Engineer: The target is the ribonuclease P protein component from Gammaproteobacteria: MPRAVSASPRKPFGFPRDHRLLKPDEFRAVFRTGQRVHNRHWMLVVAPGVTGSPARLGLAVSKKCAKRAVDRNRIKRVTRDWFRHAGLQGVDIVVTGKRGVADLSKPELRDSLKRLQRRLGSS

The starting nanobody is: QVQLVESGGGLVQAEGSLRLSCLVSGDISVGFEEGWYRQAPGKQREFVARILSDGSIDYADSVRGRFTISKDNSKKTLYLQMGSLQPEDTAVYYCRLYSLRDYWGQGTQVTVSS

Modelled complex:
């Protein structure tokens, strides 16, 4: 199997703009073409991106999902941390919370998202 | 974890046939493409055939009409039926699954003698 000869790029431990879905059209495209995987608290919508390119994350955490800003920020932080370590490549993924997600603590959110990740076919 | 294991390669005479299999192990709930690619010595890997998530099938022009891709979801197996084989079809054939990552098998050698 031929592999890219270039060294793996050094990635920041952040959430840079080129790893984000920002525009409404980008979100709409993922929702239109993506495949949905959910559990009780999370929905992931996964669409093809550019093969060989970094994955991109869209956060769809609205006031409908969590009324208080502190809850939305907790949910977004857990999702960004998960995404940074999820090992996704060449996909666009939108993450949103379902009813009751705002009631979960940070560890509970993390555990629920990890369980959902296992159903996506990665360890 | 996801693994792809190809089988069915070998040595065959020109105009002969082979059937390649790719067993997909592991759980996959998201998939965009299942396909076959090949690489001859000293050449770049090239597309052969693929099944897309909507069920549509693409073939490279060089194999259209001679090769048939299919899958059996109950056996988690992707197939490539290769007919009318020619020496230029000699290559290592790779199974590909485009999902959350690009998964590739280790390849199976197909050698077509004249």
């Amino acid at each position: 199997m031929p592999r890219a000869v270039s060294a793996s790029p050094r990635k920041p431990f952040g959430f840079p703009r080129d790893h984000r879905l920002l525009k409404p059209d980008e979100f709409r495209a993922v929702f239109r073409t993506g495949q949905r995987v959910h559990n009780r608290h999370w929905m992931l919508v996964v669409a093809p991106g550019v093969t060989g390119s970094p994955a991109r994350l869209g956060l769809a955490v609205s006031k409908k999902c969590a009324k208080r800003a502190v809850d939305r920020n907790r949910i977004k932080r857990v999702t960004r941390d998960w995404f940074r370590h999820a090992g996704l490549q060449g996909v666009d993924i939108v993450v949103t919370g379902k009813r009751g997600v705002a009631d979960l603590s940070k560890p509970e959110l993390r555990d629920s998202l990890k369980r959902l990740q296992r159903r996506l076919g990665s360890s | 974890q996801v693994q792809l294991v190809e089988s069915g390669g070998g040595l065959v005479q020109a105009e002969g046939s082979l059937r390649l299999s790719c067993l997909v192990s592991g759980d996959i709930s998201v998939g965009f493409e299942e396909g076959w690619y090949r690489q001859a010595p000293g050449k770049q890997r090239e597309f052969v055939a693929r099944i897309l998530s909507d069920g549509s099938i693409d073939y490279a022009d060089s194999v259209r009409g001679r090769f048939t891709i299919s899958k059996d979801n109950s056996k988690k197996t992707l197939y490539l039926q290769m007919g009318s084989l020619q020496p230029e079809d000699t290559a290592v054939y790779y199974c590909r699954l485009y999902s959350l990552r690009d998964y590739w098998g280790q390849g199976t050698q197909v050698t077509v003698s004249s």

Analyst: Every structure and outcome here comes from a computed prediction, with nothing measured in a lab.

Engineer: With each chain numbered sequentially, the first trial makes binder substitutions G31→V in CDR1 and L100→A in CDR3. G31's backbone hydrogen-bonds to target Q35. L100 rests against target V46, L88 and L120 and shares a backbone hydrogen bond with Q89. What happens?

Analyst: The pair comes out far ahead in the prediction and becomes the running best. Both backbone bonds survive, A100 packs against only target L120, and binder S29 and R101 add bonds to the backbones of target R119 and G121, respectively. The loops may settle better, though this trial cannot separate the substitutions.

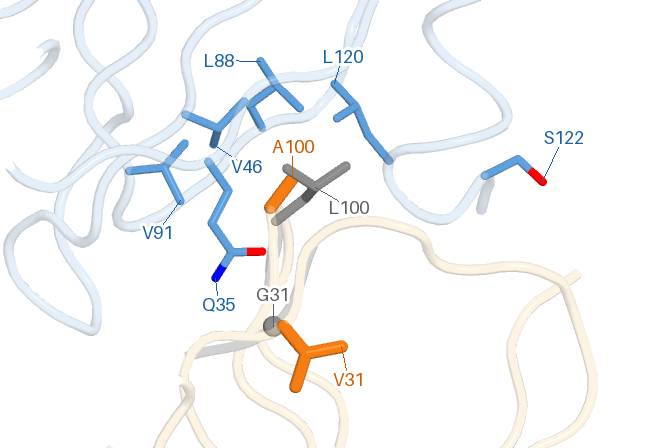
G31→V and L100→A near target Q35, V46, L88 and L120, with old side chains gray, new ones orange and target residues blue. Each close-up shows one of several predicted models, with close polar atoms joined by dashes; a bond that most other predictions lack is treated as absent in the text.

Engineer: What about R101→L in CDR3? The arginine hydrogen-bonds to the target backbone at A86, G87 and G121 and touches S123.

Analyst: It underperforms the running best in silico. Leucine lies against target G87, L88 and S122, but its side chain cannot donate hydrogen bonds, which probably explains the loss.

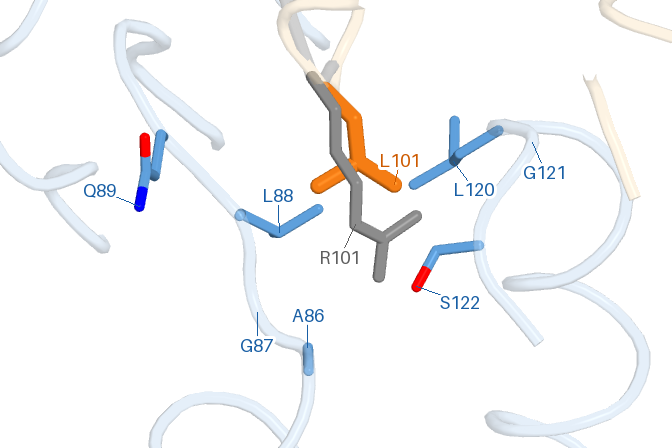
R101→L beside target A86, G87, L88, G121 and S122.

Engineer: And Y98→W in CDR3? The tyrosine leans on target P48 and hydrogen-bonds to the backbones of G49 and G90.

Analyst: That is predicted to diminish binding sharply, and the nanobody has no reliable placement. Tryptophan is larger and lacks the hydroxyl, so it may be unable to bridge those two target loops.

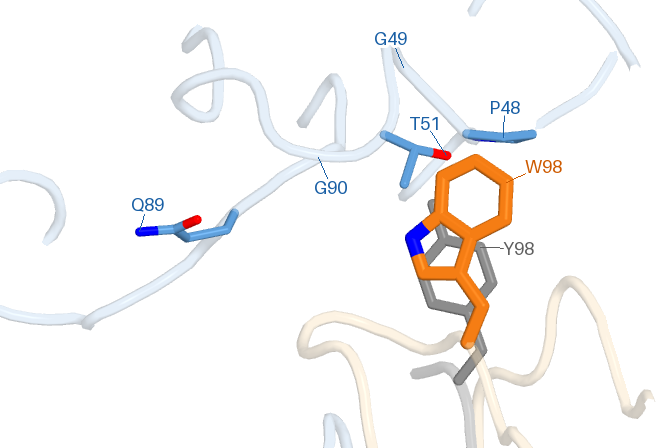
Y98→W with target P48, G49 and G90.

Engineer: In CDR1, V30 contacts target strand residues Q35 and V46. How does V30→A fare?

Analyst: It comes out far behind in the prediction, with no dependable structure to inspect. Removing two methyl groups plausibly leaves a gap against the strands.

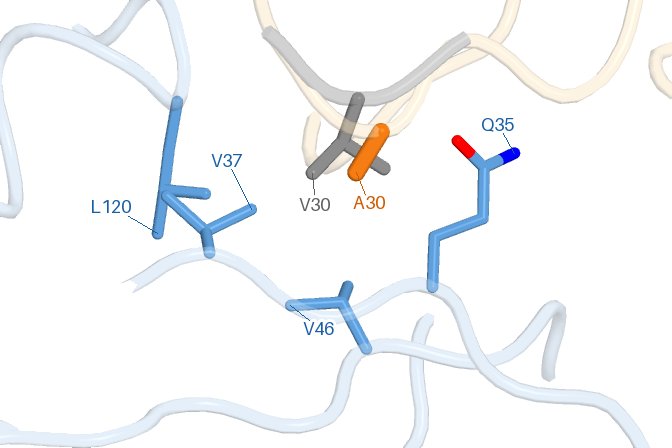
V30→A near target Q35 and V46.

Engineer: A100→L restores the leucine while keeping binder V31. The alanine touches target L120 and bonds to Q89's backbone. What follows?

Analyst: The reversal is expected to hurt greatly, and the binding arrangement becomes uncertain. This isolates alanine's value in the running best, perhaps because leucine crowds the loop. Whether V31 contributes is unresolved.

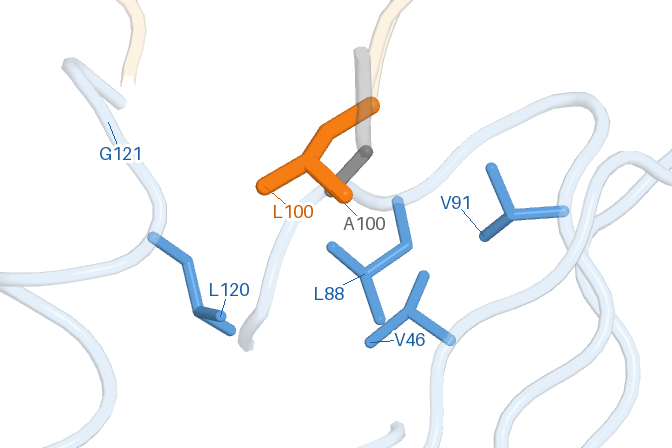
A100→L among target V46, L88 and L120.

Engineer: How about V31→Y with F32→I in CDR1? V31's backbone bonds to target Q35, while F32 covers target Q35, V46, A47 and P48.

Analyst: Together they underperform badly in silico, leaving no trustworthy contacts. Losing the broad ring at 32, adding bulk at 31, or both could be responsible.

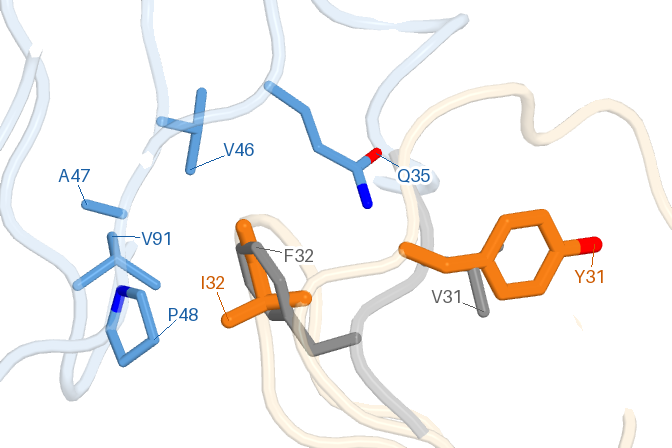
V31→Y and F32→I beside target Q35, V46, A47 and P48.

Engineer: D102 in CDR3 only grazes target T51. What does D102→V do?

Analyst: It is predicted to boost binding and joins the running best. Binder V102 and Y98 now both pack against target T51, whose hydrogen bond with binder R96 disappears. Binder R101 trades its bonds to target A86 and G87 for contact with Q89. Valine may suit the threonine's methyl group better than a carboxylate does.

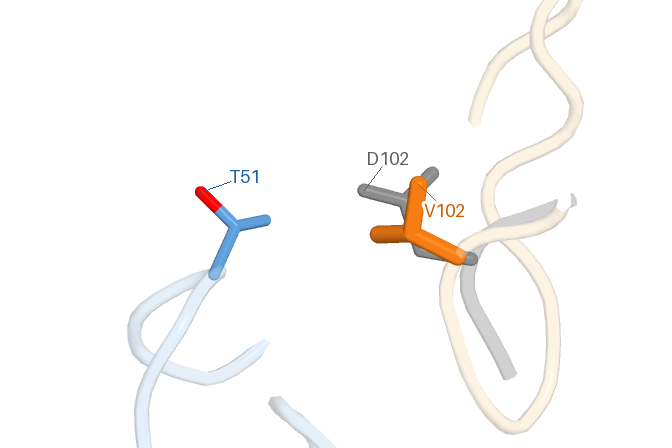
D102→V next to target T51.

Engineer: Now take F32→H with A100→V. F32 spans target Q35, V46, A47 and P48, and A100 meets target L120 and Q89's backbone.

Analyst: The prediction is about level, so neither is kept. H32 retains only target A47 and P48, while V100 adds target L88. Both may be tolerated, or a gain may offset a loss.

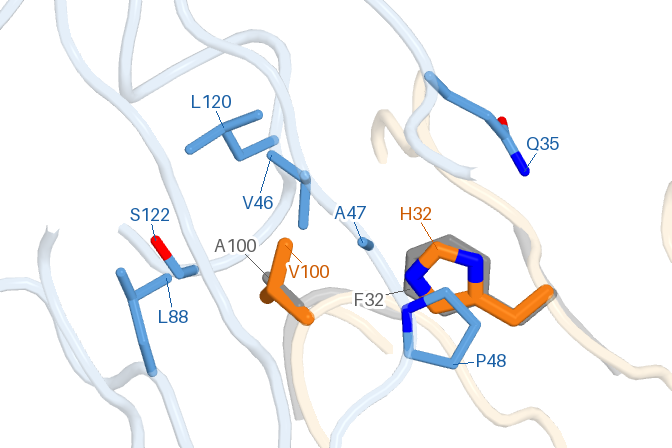
F32→H and A100→V with target A47, P48, L88 and L120.

Engineer: What of R101→T with V102→S? The old residues rest on target Q89 and T51, respectively.

Analyst: They come out far behind in the prediction, without a settled binding position. Both contacts may suffer, but the blame cannot be divided.

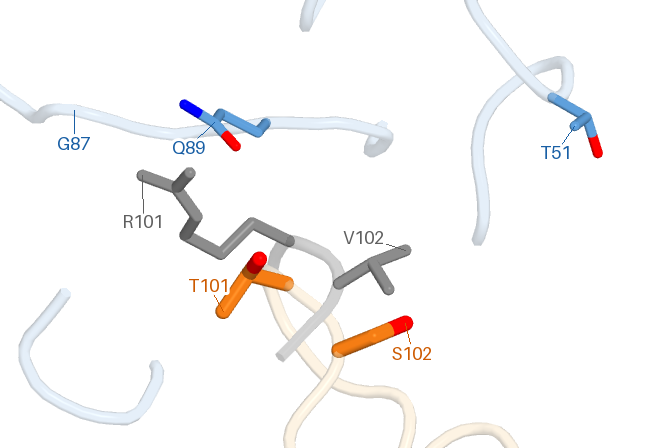
R101→T and V102→S near target T51, G87 and Q89.

Engineer: And R101→G alone, removing the side chain that lies against target Q89?

Analyst: It is expected to hurt. Glycine just brushes target Q89 and V91. Binder A100 loses its backbone bond to target Q89, and binder Y98 loses target T51, although CDR1 gains some contacts. Arginine may help hold CDR3 in place, whereas glycine loosens it.

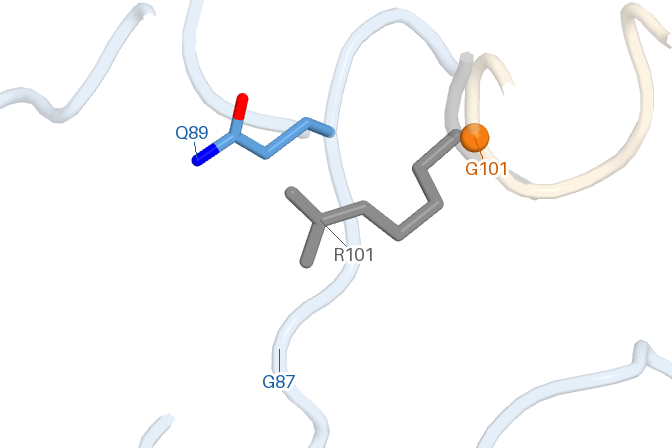
R101→G beside target G87 and Q89.

Engineer: Y103 in CDR3 hydrogen-bonds to the backbone of target G121. How does Y103→W do?

Analyst: It outperforms the running best in silico and is carried forward. Tryptophan keeps that bond and lies along target G121, S122 and S123. Binder V2, S99 and A100 also gain contacts with this tail, while binder V30 loses target Q35. The larger ring probably gives the tail a surface to settle on while still donating a hydrogen bond.

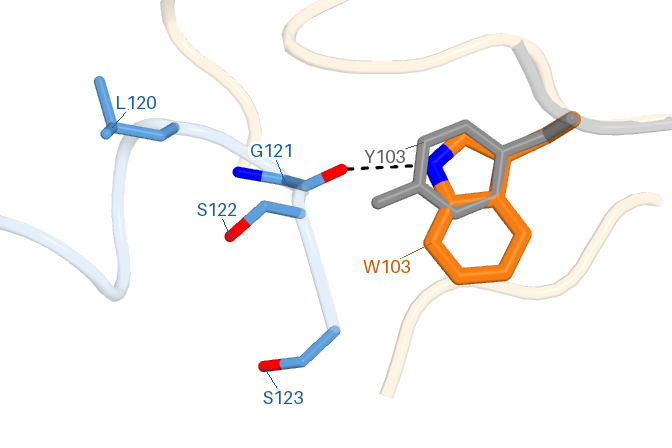
Y103→W with target G121, S122 and S123.

Engineer: Consider I28→S in CDR1 with D54→S in CDR2. I28 touches target G121, and D54 has no lasting target contact.

Analyst: Predicted binding is about unchanged, and the running best stays. S28 hydrogen-bonds to target L120's backbone, S54 remains unengaged, and binder V2 loses its bond to target S123. The new bond may compensate for what is lost.

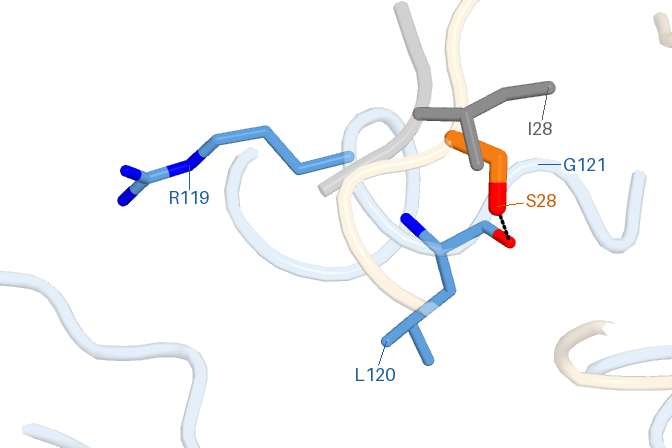
I28→S near target R119, L120 and G121.

Engineer: What does D54→S do by itself, at that position off the interface?

Analyst: It ties in silico and is not kept. Serine finds no steady partner either, and the result suggests that I28→S is also roughly neutral.

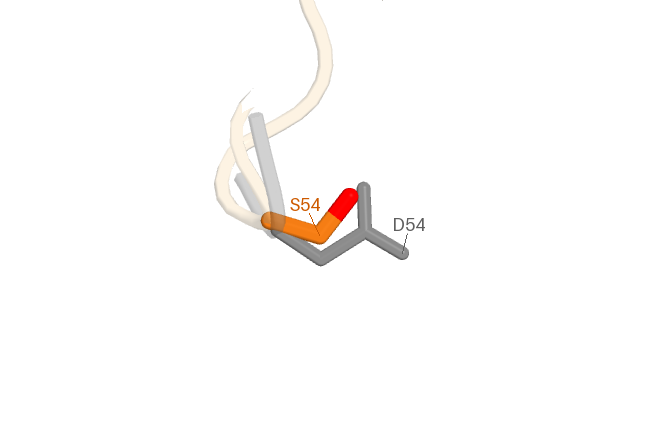
D54→S, with no target residue near enough to draw.

Engineer: S99 in CDR3 hydrogen-bonds to target G121's backbone. What about S99→F?

Analyst: It is predicted to diminish binding greatly, and no convincing complex emerges. Phenylalanine has no hydroxyl for that bond and may be too large for the space.

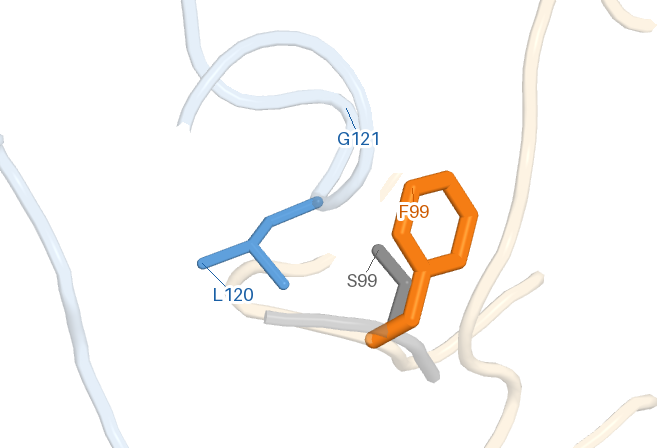
S99→F beside target L120 and G121.

Engineer: And S29→T in CDR1, where the backbone pairs with that of target R119?

Analyst: It comes out about even in the prediction, so serine stays. Threonine keeps the same bond, presumably because that bond does not involve the side chain.

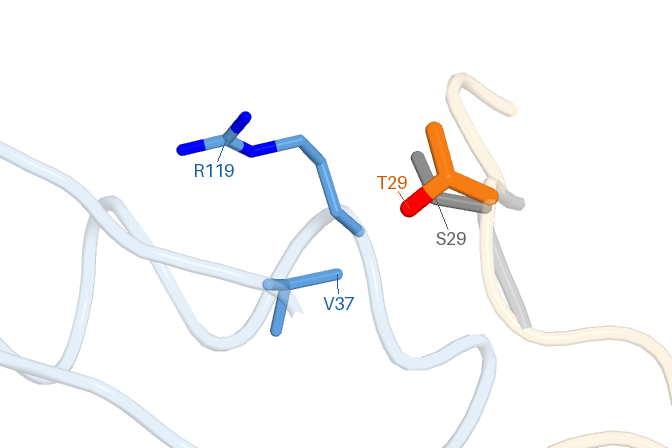
S29→T near target V37 and R119.

Engineer: How does A100→L fare with binder V102 and W103 present? Alanine now touches target L120 and S122 and still bonds to Q89.

Analyst: It again underperforms heavily in silico. Leucine keeps those contacts and adds target V46 and L88. However, binder V2 and S29 lose their backbone pairings with target S123 and R119, although S29 bonds to R119 another way, and binder I28 leaves target G121. The extra bulk seems to improve local packing at its neighbors' expense.

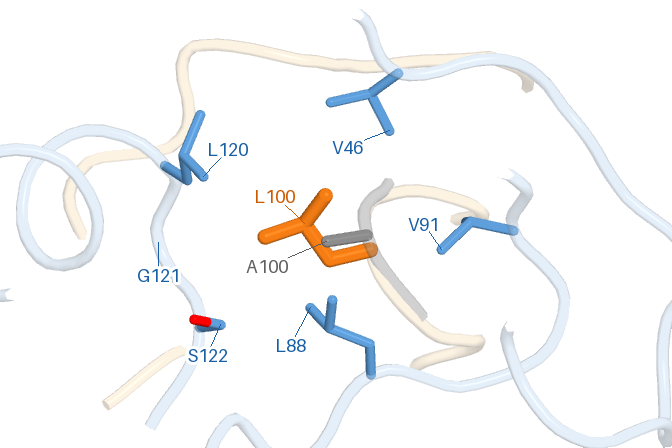
A100→L with target V46, L88, L120 and S122.

Engineer: What about R96→M with Y98→R in CDR3? R96 skims target T51. Y98 sits against target P48 and T51 and bonds to the G49 and G90 backbones.

Analyst: The pair is expected to hurt severely. M96 has no stable contact. R98 bonds to target G49, G90 and T51 but lacks the ring's packing, and binder V102 also leaves T51. Hydrogen bonds alone may be insufficient here, though neither substitution is isolated.

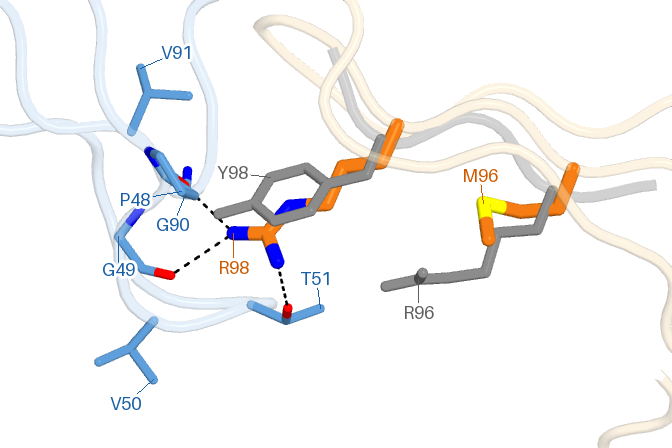
R96→M and Y98→R near target P48, G49, T51 and G90.

Engineer: Does S29→E change anything, given serine's backbone bond with target R119?

Analyst: Predicted binding stays about the same, and serine is retained. Glutamate keeps the bond and adds packing and a salt bridge with target R119. The cost of shedding water from both charges may cancel the benefit.

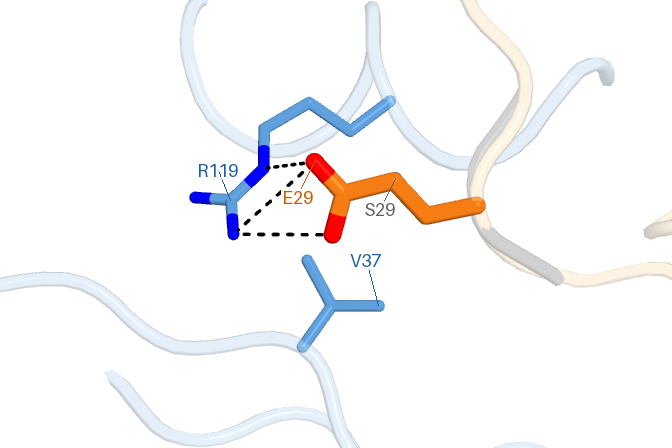
S29→E beside target V37 and R119.

Engineer: And S99→D, replacing the serine that bonds to target G121's backbone?

Analyst: It comes out far behind in the prediction, with the nanobody's position unresolved. Aspartate, like phenylalanine, is bigger than serine and lacks its hydroxyl, suggesting that this site needs a small hydrogen-bond donor.

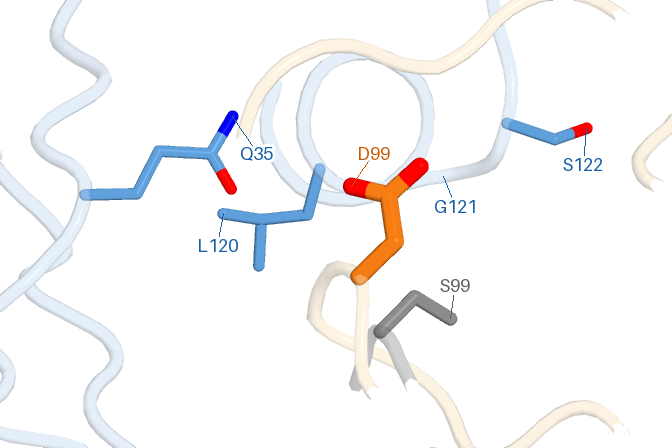
S99→D with target L120, G121 and S122.

Engineer: Which design is best overall?

Analyst: The one carrying G31→V, L100→A, D102→V and Y103→W, which far outperforms the start in silico and has a confidently predicted interface: QVQLVESGGGLVQAEGSLRLSCLVSGDISVVFEEGWYRQAPGKQREFVARILSDGSIDYADSVRGRFTISKDNSKKTLYLQMGSLQPEDTAVYYCRLYSARVWWGQGTQVTVSS

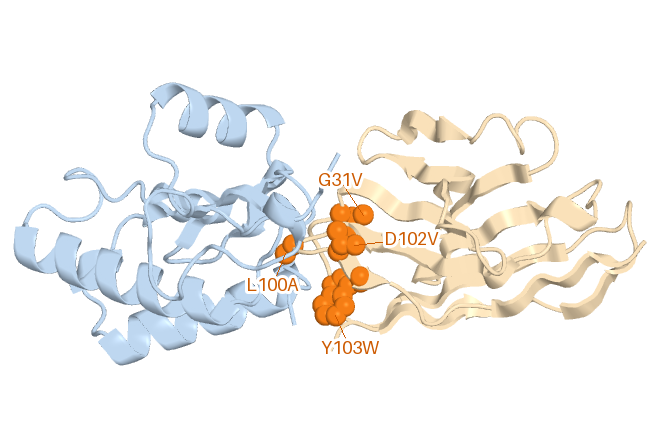
The whole final complex, with the target pale blue, the binder pale orange and side chains that differ from the start as orange spheres.

Engineer: What does this target want from a binder?

Analyst: The predictions favor nonpolar packing from CDR1, with V30 and F32 against the target strands around V46, and a closely fitted CDR3 that hydrogen-bonds to the target's backbone. In CDR3, that means tyrosine at 98 to bridge target G49 and G90, serine at 99 for target G121, and a small residue such as alanine at 100. They also favor arginine at 101 beside target Q89, valine at 102 against target T51, and tryptophan at 103 along the target's tail.

Binder positions 28, 29 and 54 tolerate the substitutions tried, without predicted gain. The predictions argue against alanine at 30, tryptophan at 98, bulk or negative charge at 99, leucine or glycine at 101, and leucine at 100, even when it touches more of the target.